# Side-chain chemistry at an antibody interface with YaaL

The site on YaaL, a protein from Clostridia, posed a problem of mixed chemistry. Its helices placed hydrophobic side chains among acids and bases, and one helix ran out into a loop with exposed backbone. A binder had to cover nonpolar surface while accommodating charges of both signs.

Target sequence: MRKEAIARLLAEISSFLMEEEEGTIKPAEFSLSDEVEKAHRELISAERYFQSVTDPELVDHAIYTMEAARRKYNYLLKKAREQGITHQNS

Starting antibody Fv: VH: QVQLVESGGGLIQPGGSLRLSCAASGFNDNRYSGSWVRQAPGKGLEWVSVIYQTGTIYYADSVKGRFTISRDNSKNTLYLQMNSLRAEDTAVYYCAREGDSDSPAEYWGQGTLVTVSS VL: QSALTQPPSASGSPGQSVTISCTGTSSDIVFYGLVSWYQQHPGKAPKLMIYEVSKRASGVPDRFSGSKSGNTASLTVSGLQAEDEADYYCSSFDYRNSRDVFGGGTKLTVL

Co-folded model of the target and the binder:
Amino acid sequence: MRKEAIARLLAEISSFLMEEEEGTIKPAEFSLSDEVEKAHRELISAERYFQSVTDPELVDHAIYTMEAARRKYNYLLKKAREQGITHQNS
Amino acid sequence: QVQLVESGGGLIQPGGSLRLSCAASGFNDNRYSGSWVRQAPGKGLEWVSVIYQTGTIYYADSVKGRFTISRDNSKNTLYLQMNSLRAEDTAVYYCAREGDSDSPAEYWGQGTLVTVSS
Amino acid sequence: QSALTQPPSASGSPGQSVTISCTGTSSDIVFYGLVSWYQQHPGKAPKLMIYEVSKRASGVPDRFSGSKSGNTASLTVSGLQAEDEADYYCSSFDYRNSRDVFGGGTKLTVL
């Protein structure tokens, strides 16, 4: 697996995920239900990327991308449960 | 170590009321959700009600409007007020709480039996 | 009826492995969800065994393991012992319907 291809893939995914966390100064705009839905879509996109990968050197990168997205989604889902936040009552 | 002790179960006629209590020891943080889970004789487990960390509340459809969950953090006690009891409410009632591992229902009491019968 | 479906029974001989399945009616409950497993001996309260699909609760021996594949979670008990004879329940938070749910339970018999 090439270091440069891995680094580019991880940087793209990190930037995508980090922008969801926002370096914004307005945490009050953060809605937990919105973040759960966003993370769900990001996970679906990462799964599609993995399913579409044809370059063997990118397979590991695609797996790590899915893992990162899944961990973010799992974390947000746990927080939603802890707070009683659901799809219906954001 | 957290211990949970339920009380308030007993025999009651249909239409009656009972109040269950769950006293916790070793647990002073209201960040954790509190739950009531019941099990009818010979049947499986059912989530009856949950009070989440934020105070948001869930009720099973079968008990909405009849049961009320509440929590008194100063007494470290979870309550279930059960009104308009029916024969199908007959069960062992457990309280449960999350643990430090963020797992749902890590700690359980031993249960209190509620029997609704003429 | 239940959003989580389990076989009503499972069995194995001492020393064998047995796997109990838990299938969700939607992908949000198992495939994208976090499944927990509880053990219950007769007359006793349930005990948390596995949470977040595969994490063992404190004090649970490593012969208990959890996994998932697609929309089915699995509890595997290896090196089966007599004290493993119990009822086993899966559970998950159903985010879309604002509720926690249990599976119907599986009675594990050690032959």
């Amino acid at each position: 697996m090439r270091k440069e291809a891995i680094a580019r893939l991880l940087a793209e995914i990190s930037s995508f995920l980090m922008e969801e966390e926002e370096g914004t100064i307005k945490p009050a705009e953060f809605s937990l239900s919105d973040e759960v839905e966003k993370a769900h879509r990001e996970l679906i996109s990462a799964e599609r990327y993995f399913q579409s990968v044809t370059d063997p050197e990118l397979v590991d990168h695609a797996i790590y991308t899915m893992e990162a997205a899944r961990r973010k989604y799992n974390y947000l889902l746990k927080k939603a449960r802890e707070q009683g936040i659901t799809h219906q009552n954001s | 170590q957290v211990q949970l002790v339920e009380s308030g179960g007993g025999l009651i006629q249909p239409g009656g009321s009972l109040r269950l209590s769950c006293a916790a020891s070793g647990f002073n943080d209201n960040r954790y959700s509190g739950s009531w889970v019941r099990q009818a004789p010979g049947k499986g487990l059912e989530w009856v009600s949950v009070i989440y960390q934020t105070g948001t509340i869930y009720y099973a459809d079968s008990v909405k409007g009849r049961f009320t969950i509440s929590r008194d953090n100063s007494k470290n006690t979870l309550y279930l007020q059960m009104n308009s009891l029916r024969a199908e409410d007959t069960a062992v009632y457990y309280c449960a709480r999350e643990g430090d591992s963020d797992s749902p229902a890590e700690y359980w009491g031993q249960g209190t039996l509620v029997t609704v019968s003429s | 009826q239940s959003a989580l479906t389990q076989p009503p029974s499972a069995s194995g001989s001492p020393g064998q492995s047995v796997t109990i399945s838990c299938t969700g009616t939607s992908s949000d409950i198992v495939f994208y969800g976090l499944v927990s497993w509880y053990q219950q001996h007769p007359g006793k309260a349930p005990k948390l065994m596995i949470y977040e699909v595969s994490k063992r609760a404190s004090g649970v021996p490593d012969r208990f393991s959890g996994s998932k594949s697609g929309n089915t979670a699995s509890l595997t008990v290896s090196g089966l012992q007599a004290e493993d004879e119990a009822d086993y329940y899966c559970s998950s938070f159903d985010y879309r319907n604002s509720r926690d749910v249990f599976g119907g339970g599986t009675k594990l018999t050690v032959l």

Binder residues are labelled HC (heavy chain) or LC (light chain), and unlabelled residues belong to the target. Numbering is sequential along each chain and follows no antibody scheme. Every structure and every change in binding described here was computed, and none was measured. At each step, a script mutated the running best, initially the starting design.

## 1. LC Y95F

LC Y95, in CDR-L3, lay against V36, L77, A80, T86 and H87 and hydrogen-bonded to the H87 backbone. Its replacement by phenylalanine was predicted to be harmless but no improvement, so the starting design stayed. The new ring kept those neighbors and added S33 and I85, while its main chain bonded to that of H87. The hydroxyl thus appeared dispensable.

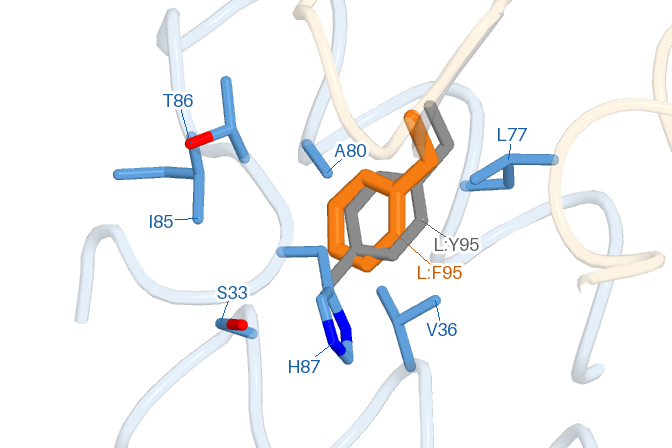
LC Y95F beside V36, L77, A80 and H87, with the old side chain gray, the new one orange and target residues blue. Throughout, dashed lines are the polar contacts of just the one model drawn; the text follows the consensus of the predictions, so the two can differ.

## 2. LC Y95S and LC R96L

The same tyrosine became serine, and LC R96, which hydrogen-bonded to H87, became leucine. Predicted affinity fell, and the pair was discarded. No reliable pose emerged. Serine probably left the hydrophobic patch around V36 and L77 uncovered, although the lost arginine may also have contributed.

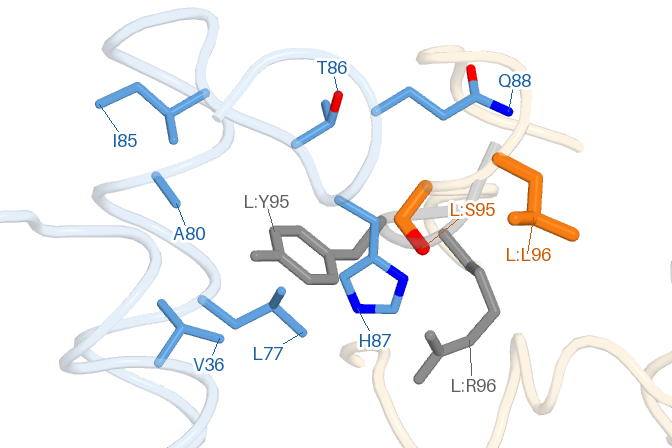
LC Y95S and LC R96L near V36, L77, T86 and H87.

## 3. HC Y52R and LC Y95F

HC Y52, in CDR-H2, rested on R81 through G84, where helix turned into loop. It became arginine, and LC Y95F was tried again at the hydrophobic patch. The pair came out ahead in the prediction and became the running best.

HC R52 lay along R81 and E82 and hydrogen-bonded to the R81 backbone, despite the like charge. LC F95 touched V36, L77 and H87, and LC D28 gained a bond to H40. Since phenylalanine alone had been neutral, the arginine was the likelier cause, perhaps because the end of a helix offers free carbonyls to a long donor.

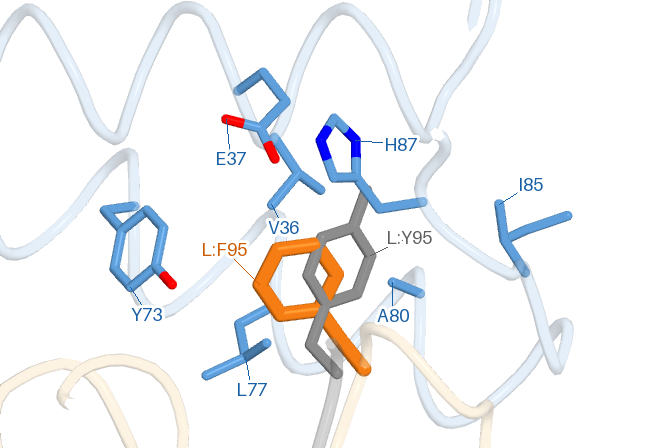
LC Y95F among V36, L77, A80 and H87.

## 4. HC Q53K, HC T56N, HC E98D and LC F31A

In the running best, HC Q53 had no stable contact, HC T56 bonded to the Q83 backbone, HC E98 formed a salt bridge with R81, and LC F31 leaned on E47. With all four mutated, computed binding went up, and all were carried forward.

HC K53 paired with E82 through both charge and backbone, and HC N56 bonded to the main chain of Q83 and G84. HC D98 preserved the R81 bridge, whereas LC A31 lost touch with the target. Better polar complementarity at the helix end was a plausible explanation, but no single mutation could be credited.

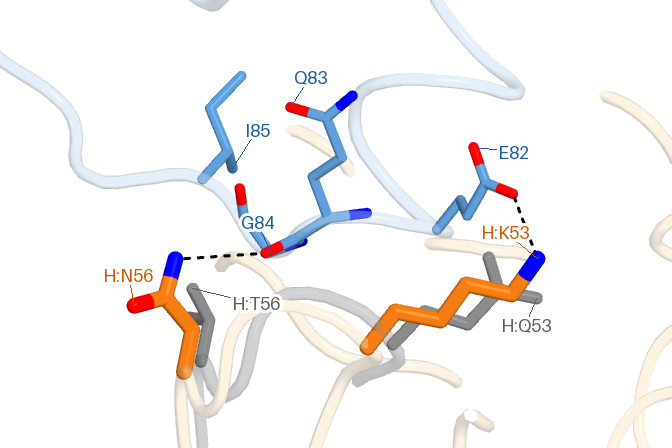
HC T56N and HC Q53K beside E82, Q83 and G84, with the old binder superimposed on the new pose.

## 5. HC Y58N, HC D102G, LC V30L and LC R96S

HC Y58 covered G84 and bonded to the I85 backbone, and HC D102 sat against the like-charged E82. LC V30 had no regular partner, while LC R96 now formed a salt bridge with E37. The four mutations together were predicted to be damaging and were dropped.

HC N58 and LC L30 made no lasting contact, HC G102 only grazed K78 and E82, and LC S96 scarcely reached T86 and H87. Losing the tyrosine contacts or the E37 bridge could have explained the decline.

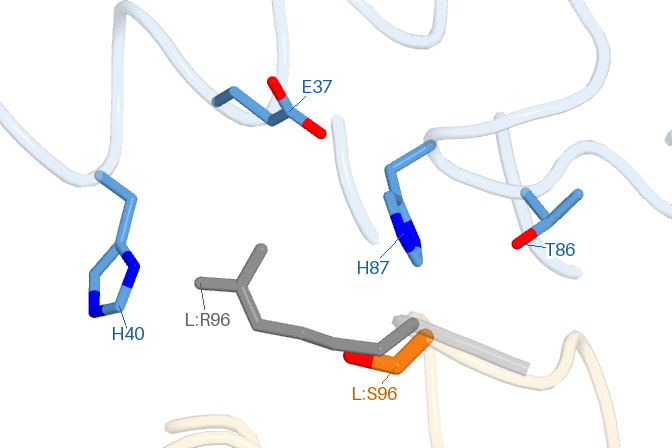
LC R96S near E37, T86 and H87.

## 6. HC S33N, HC R52Q, HC P104M and LC L34P

HC S33 bonded to the E82 backbone, HC R52 spanned R81 through G84, HC P104 touched R81, and LC L34 nestled against N74, L77 and K78. Mutating them lowered predicted affinity sharply, and the running best was retained. The variant could not be placed with confidence. Disturbing both chains' hold on the same helix may have been too much, and proline could also have distorted CDR-L1.

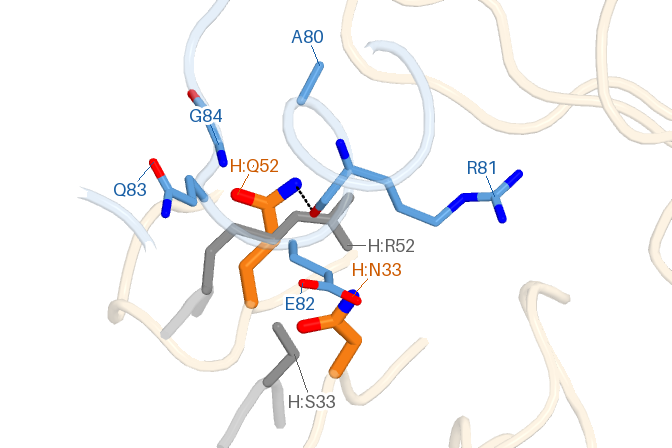
HC R52Q and HC S33N beside R81, E82, Q83 and G84.

## 7. HC R52I and LC Y32S

Isoleucine replaced the arginine at the helix end. Serine replaced LC Y32, which contacted H40, L43, I44, E47 and Y73 and hydrogen-bonded to E47 and Y73. This design came out far behind in the prediction and was rejected.

The pose shifted: HC I52 touched only E82, LC S32 merely brushed Y73, N74 and L77, and the salt bridge between HC K53 and E82 disappeared. Either mutation could have been responsible, since isoleucine cannot donate a side-chain hydrogen bond and serine cannot cover a ring's surface.

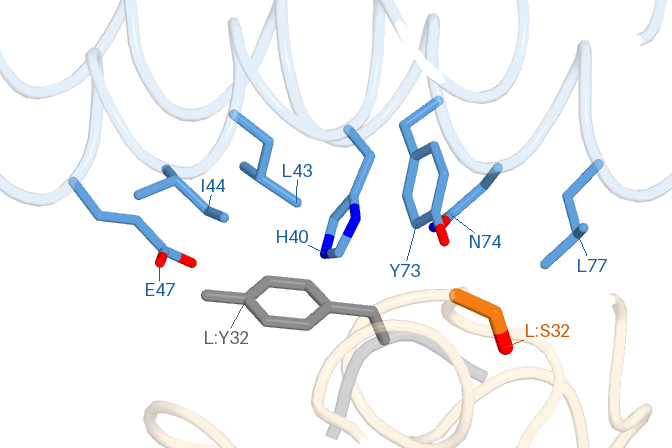
LC Y32S facing H40, L43, I44, E47 and Y73.

## 8. HC D98T

HC D98, the CDR-H3 partner in a salt bridge with R81, was changed to threonine. Computed binding went down, so aspartate remained. Threonine found no steady partner, and the bonds from HC K53 to E82 and HC N56 to G84 also lapsed. Both glutamate and aspartate had bridged to R81, suggesting that negative charge here helped seat the neighboring loop as well.

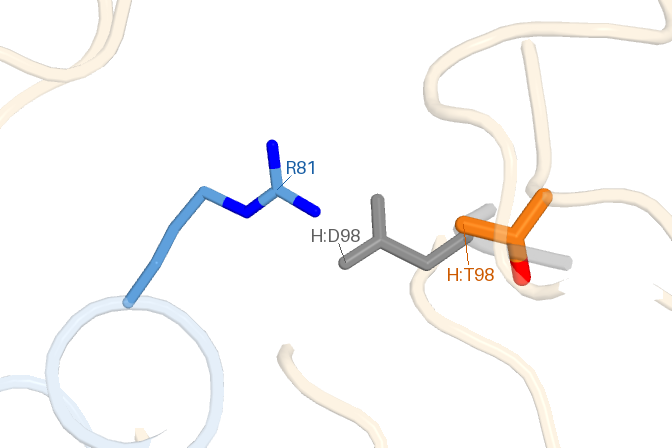
HC D98T beside R81.

## 9. HC N56Q and HC D102R

HC N56, bonded to the backbone of Q83 and G84, was lengthened to glutamine, and the charge of HC D102 beside E82 was reversed. The combination was predicted to be severely harmful and was not kept. No credible pose remained to explain this. Arginine might have been expected to attract E82, but it also brought bulk and positive charge near K78 and R81, while glutamine may have overshot the backbone.

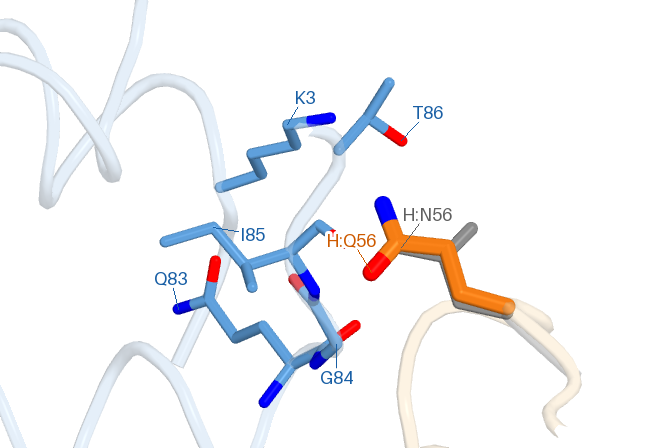
HC N56Q near Q83, G84 and I85, with the variant superimposed on the earlier design's pose.

## 10. LC G33P

LC G33, in CDR-L1, made only glancing contact with L77. With proline in its place, predicted affinity fell, and glycine was retained. Proline did pack against Y73, N74 and L77, but the pose moved, and HC R52 lost Q83 and G84 as other CDR-H2 contacts rearranged. The rigid ring may have gained local contact at the expense of the overall fit.

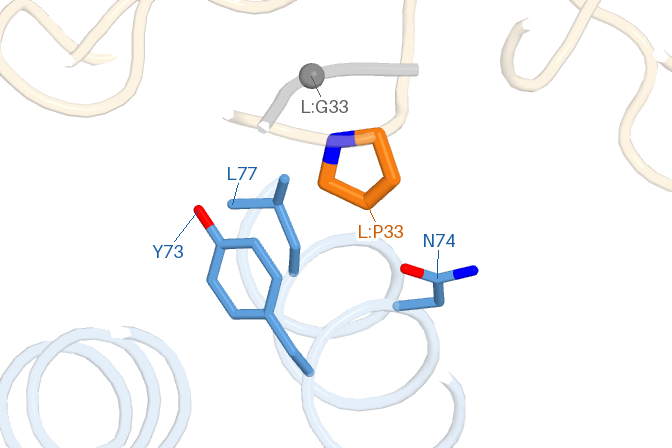
LC G33P against Y73, N74 and L77.

## 11. HC R31K, HC R52Y, HC Y58H and HC P104G

HC R31 had no consistent contact, HC R52 bonded to the R81 backbone, HC Y58 reached G84 and I85, and HC P104 rested on R81. The set was predicted to be tolerated, with no clear change, and the running best stood.

HC Y52 lay on R81, Q83 and G84, HC H58 just skimmed G84 and T86, and HC K31 and HC G104 stayed clear. A large aromatic could apparently stand in for arginine in this setting, and the HC Y58 and HC P104 contacts seemed expendable.

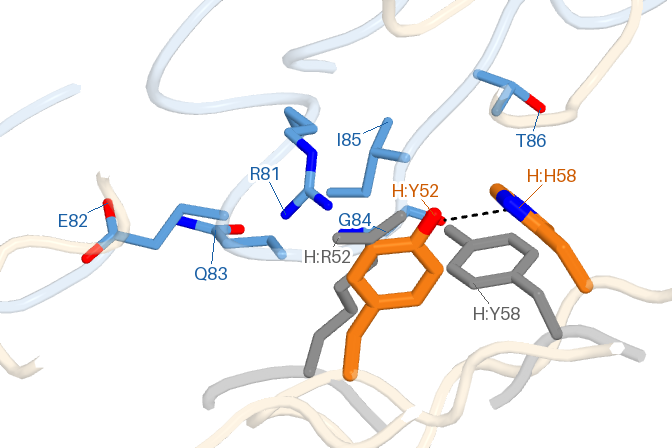
HC R52Y and HC Y58H along R81 through T86.

## 12. HC R52E

The arginine spanning R81 through G84 was next changed to glutamate alone. Computed binding dropped steeply, and the mutation was discarded. No dependable pose was found. Although glutamate might have paired with R81, it could not donate a bond to the backbone and was probably repelled by E82 and the carbonyls at the helix end.

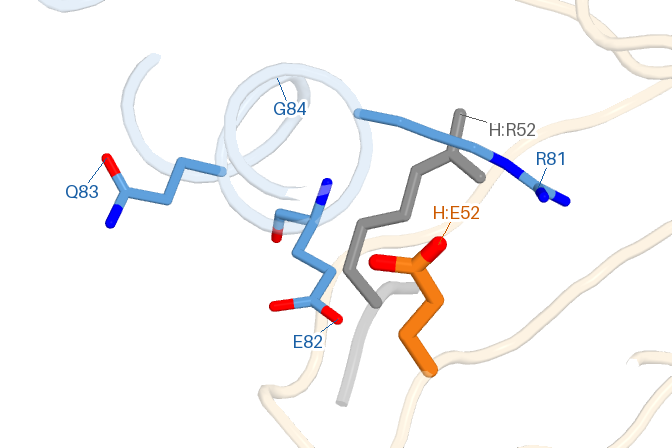
HC R52E beside R81, E82, Q83 and G84.

## 13. HC D98P, LC F95I, LC N97K and LC D100Y

HC D98 and LC D100 both formed salt bridges with R81, LC F95 covered the patch around V36, L77 and A80, and LC N97 had no stable contact. Replacing them was predicted to be highly damaging, and none was adopted. The complex lacked a trustworthy pose. Removing both acidic partners of R81 was a likely cause, consistent with step 8, though isoleucine may also have fitted the patch poorly.

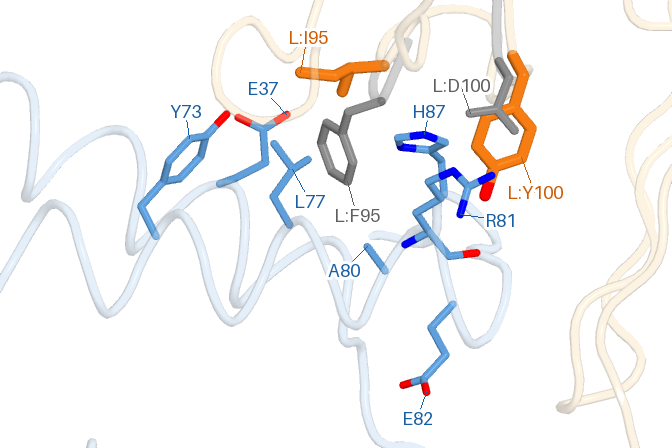
LC F95I and LC D100Y near L77, A80, R81 and H87, with the variant overlaid on the earlier design's pose.

## 14. HC R52S, HC Y58T, LC D28T and LC D100V

HC R52 and HC Y58 lined the stretch from R81 to I85, LC D28 now only grazed H40, and LC D100 paired with R81. Their replacements fell far behind in the prediction and were set aside. The binding position was again unresolved. Shorter CDR-H2 side chains and the loss of an acid plausibly left R81 poorly held, but these effects could not be separated.

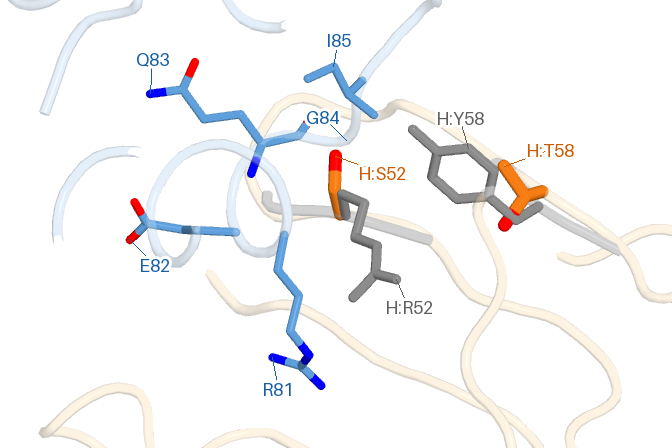
HC R52S and HC Y58T near R81 through I85, with the variant overlaid on the earlier design's pose.

## 15. HC D102R, LC Y32S, LC F93Y and LC R96A

HC D102 adjoined E82, LC Y32 covered the surface around L43 and Y73, LC F93 contacted L77, A80 and R81, and LC R96 bridged to E37. After these substitutions, predicted affinity fell heavily, leaving the running best unchanged. No convincing pose was obtained. HC D102R and LC Y32S had each appeared in an earlier steep decline, which made them suspects, although neither was tested alone.

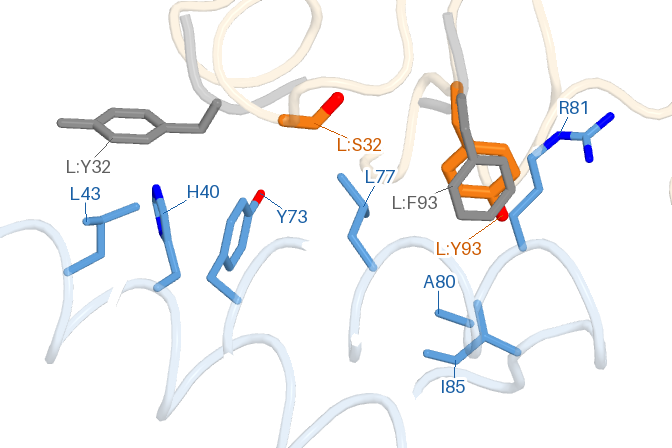
LC Y32S and LC F93Y near L43, Y73, L77 and R81, with the variant placed on the earlier design's pose.

## 16. LC D28R, LC L34N, LC F93V and LC F95Q

LC D28 lay at the edge of H40, whereas LC L34, LC F93 and LC F95 all converged on L77. Computed binding went down greatly when the four were mutated, and the variant was rejected. It yielded no well-defined complex. Making the side chains around L77 smaller or more polar had probably dismantled a shared hydrophobic cluster.

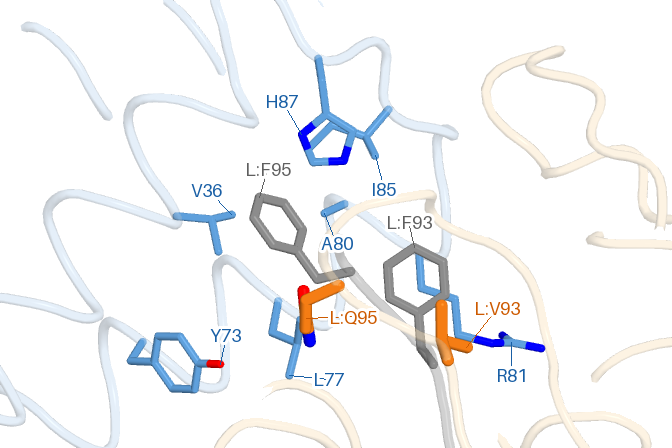
LC F93V and LC F95Q around V36, L77, A80 and R81, with the variant placed on the earlier design's pose.

## 17. HC D102G

HC D102, still pressed against the acidic E82, was replaced by glycine alone. The mutation was predicted to be advantageous and was kept. Glycine made only faint contact with K78, R81 and E82, so the gain probably came from relieving repulsion without adding bulk, or from greater loop flexibility. The same mutation had been part of step 5, where its companions had apparently masked its benefit.

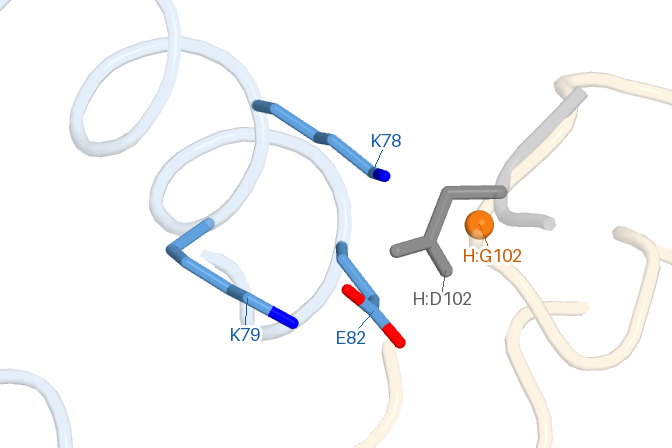
HC D102G near K78, K79 and E82.

## The final design and the preferences of the site

The overall best carried HC Y52R, HC Q53K, HC T56N, HC E98D, HC D102G, LC F31A and LC Y95F. It came out far ahead of the starting design in the prediction, with an interface modelled at moderate confidence.

Final design: VH: QVQLVESGGGLIQPGGSLRLSCAASGFNDNRYSGSWVRQAPGKGLEWVSVIRKTGNIYYADSVKGRFTISRDNSKNTLYLQMNSLRAEDTAVYYCARDGDSGSPAEYWGQGTLVTVSS VL: QSALTQPPSASGSPGQSVTISCTGTSSDIVAYGLVSWYQQHPGKAPKLMIYEVSKRASGVPDRFSGSKSGNTASLTVSGLQAEDEADYYCSSFDFRNSRDVFGGGTKLTVL

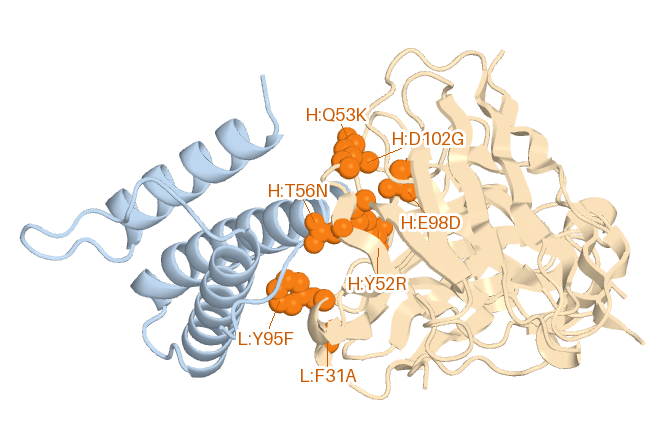
The final complex, with the target pale blue, the binder pale orange and side chains that differ from the start shown as orange spheres.

On the light chain, the predictions favored large side chains over the nonpolar surface. LC L34, LC F93 and an aromatic at LC 95 enclosed L77, while LC Y32 covered L43, I44 and Y73 and bonded to E47. Designs that shrank these residues lost predicted affinity, though always alongside other mutations.

Around the basic residues, the predictions favored acids: HC D98 and LC D100 for R81, with LC E52 pairing with K78 in the final model. The backbone from R81 to G84 was served by arginine at HC 52, or in some settings tyrosine, supported by the small polar HC T54 and HC N56. Glycine was preferred at HC 102.

The choices to avoid, by the same predictions, were an acid at HC 52 or HC 102 near E82, loss of the charge at HC 98, and proline at LC 33.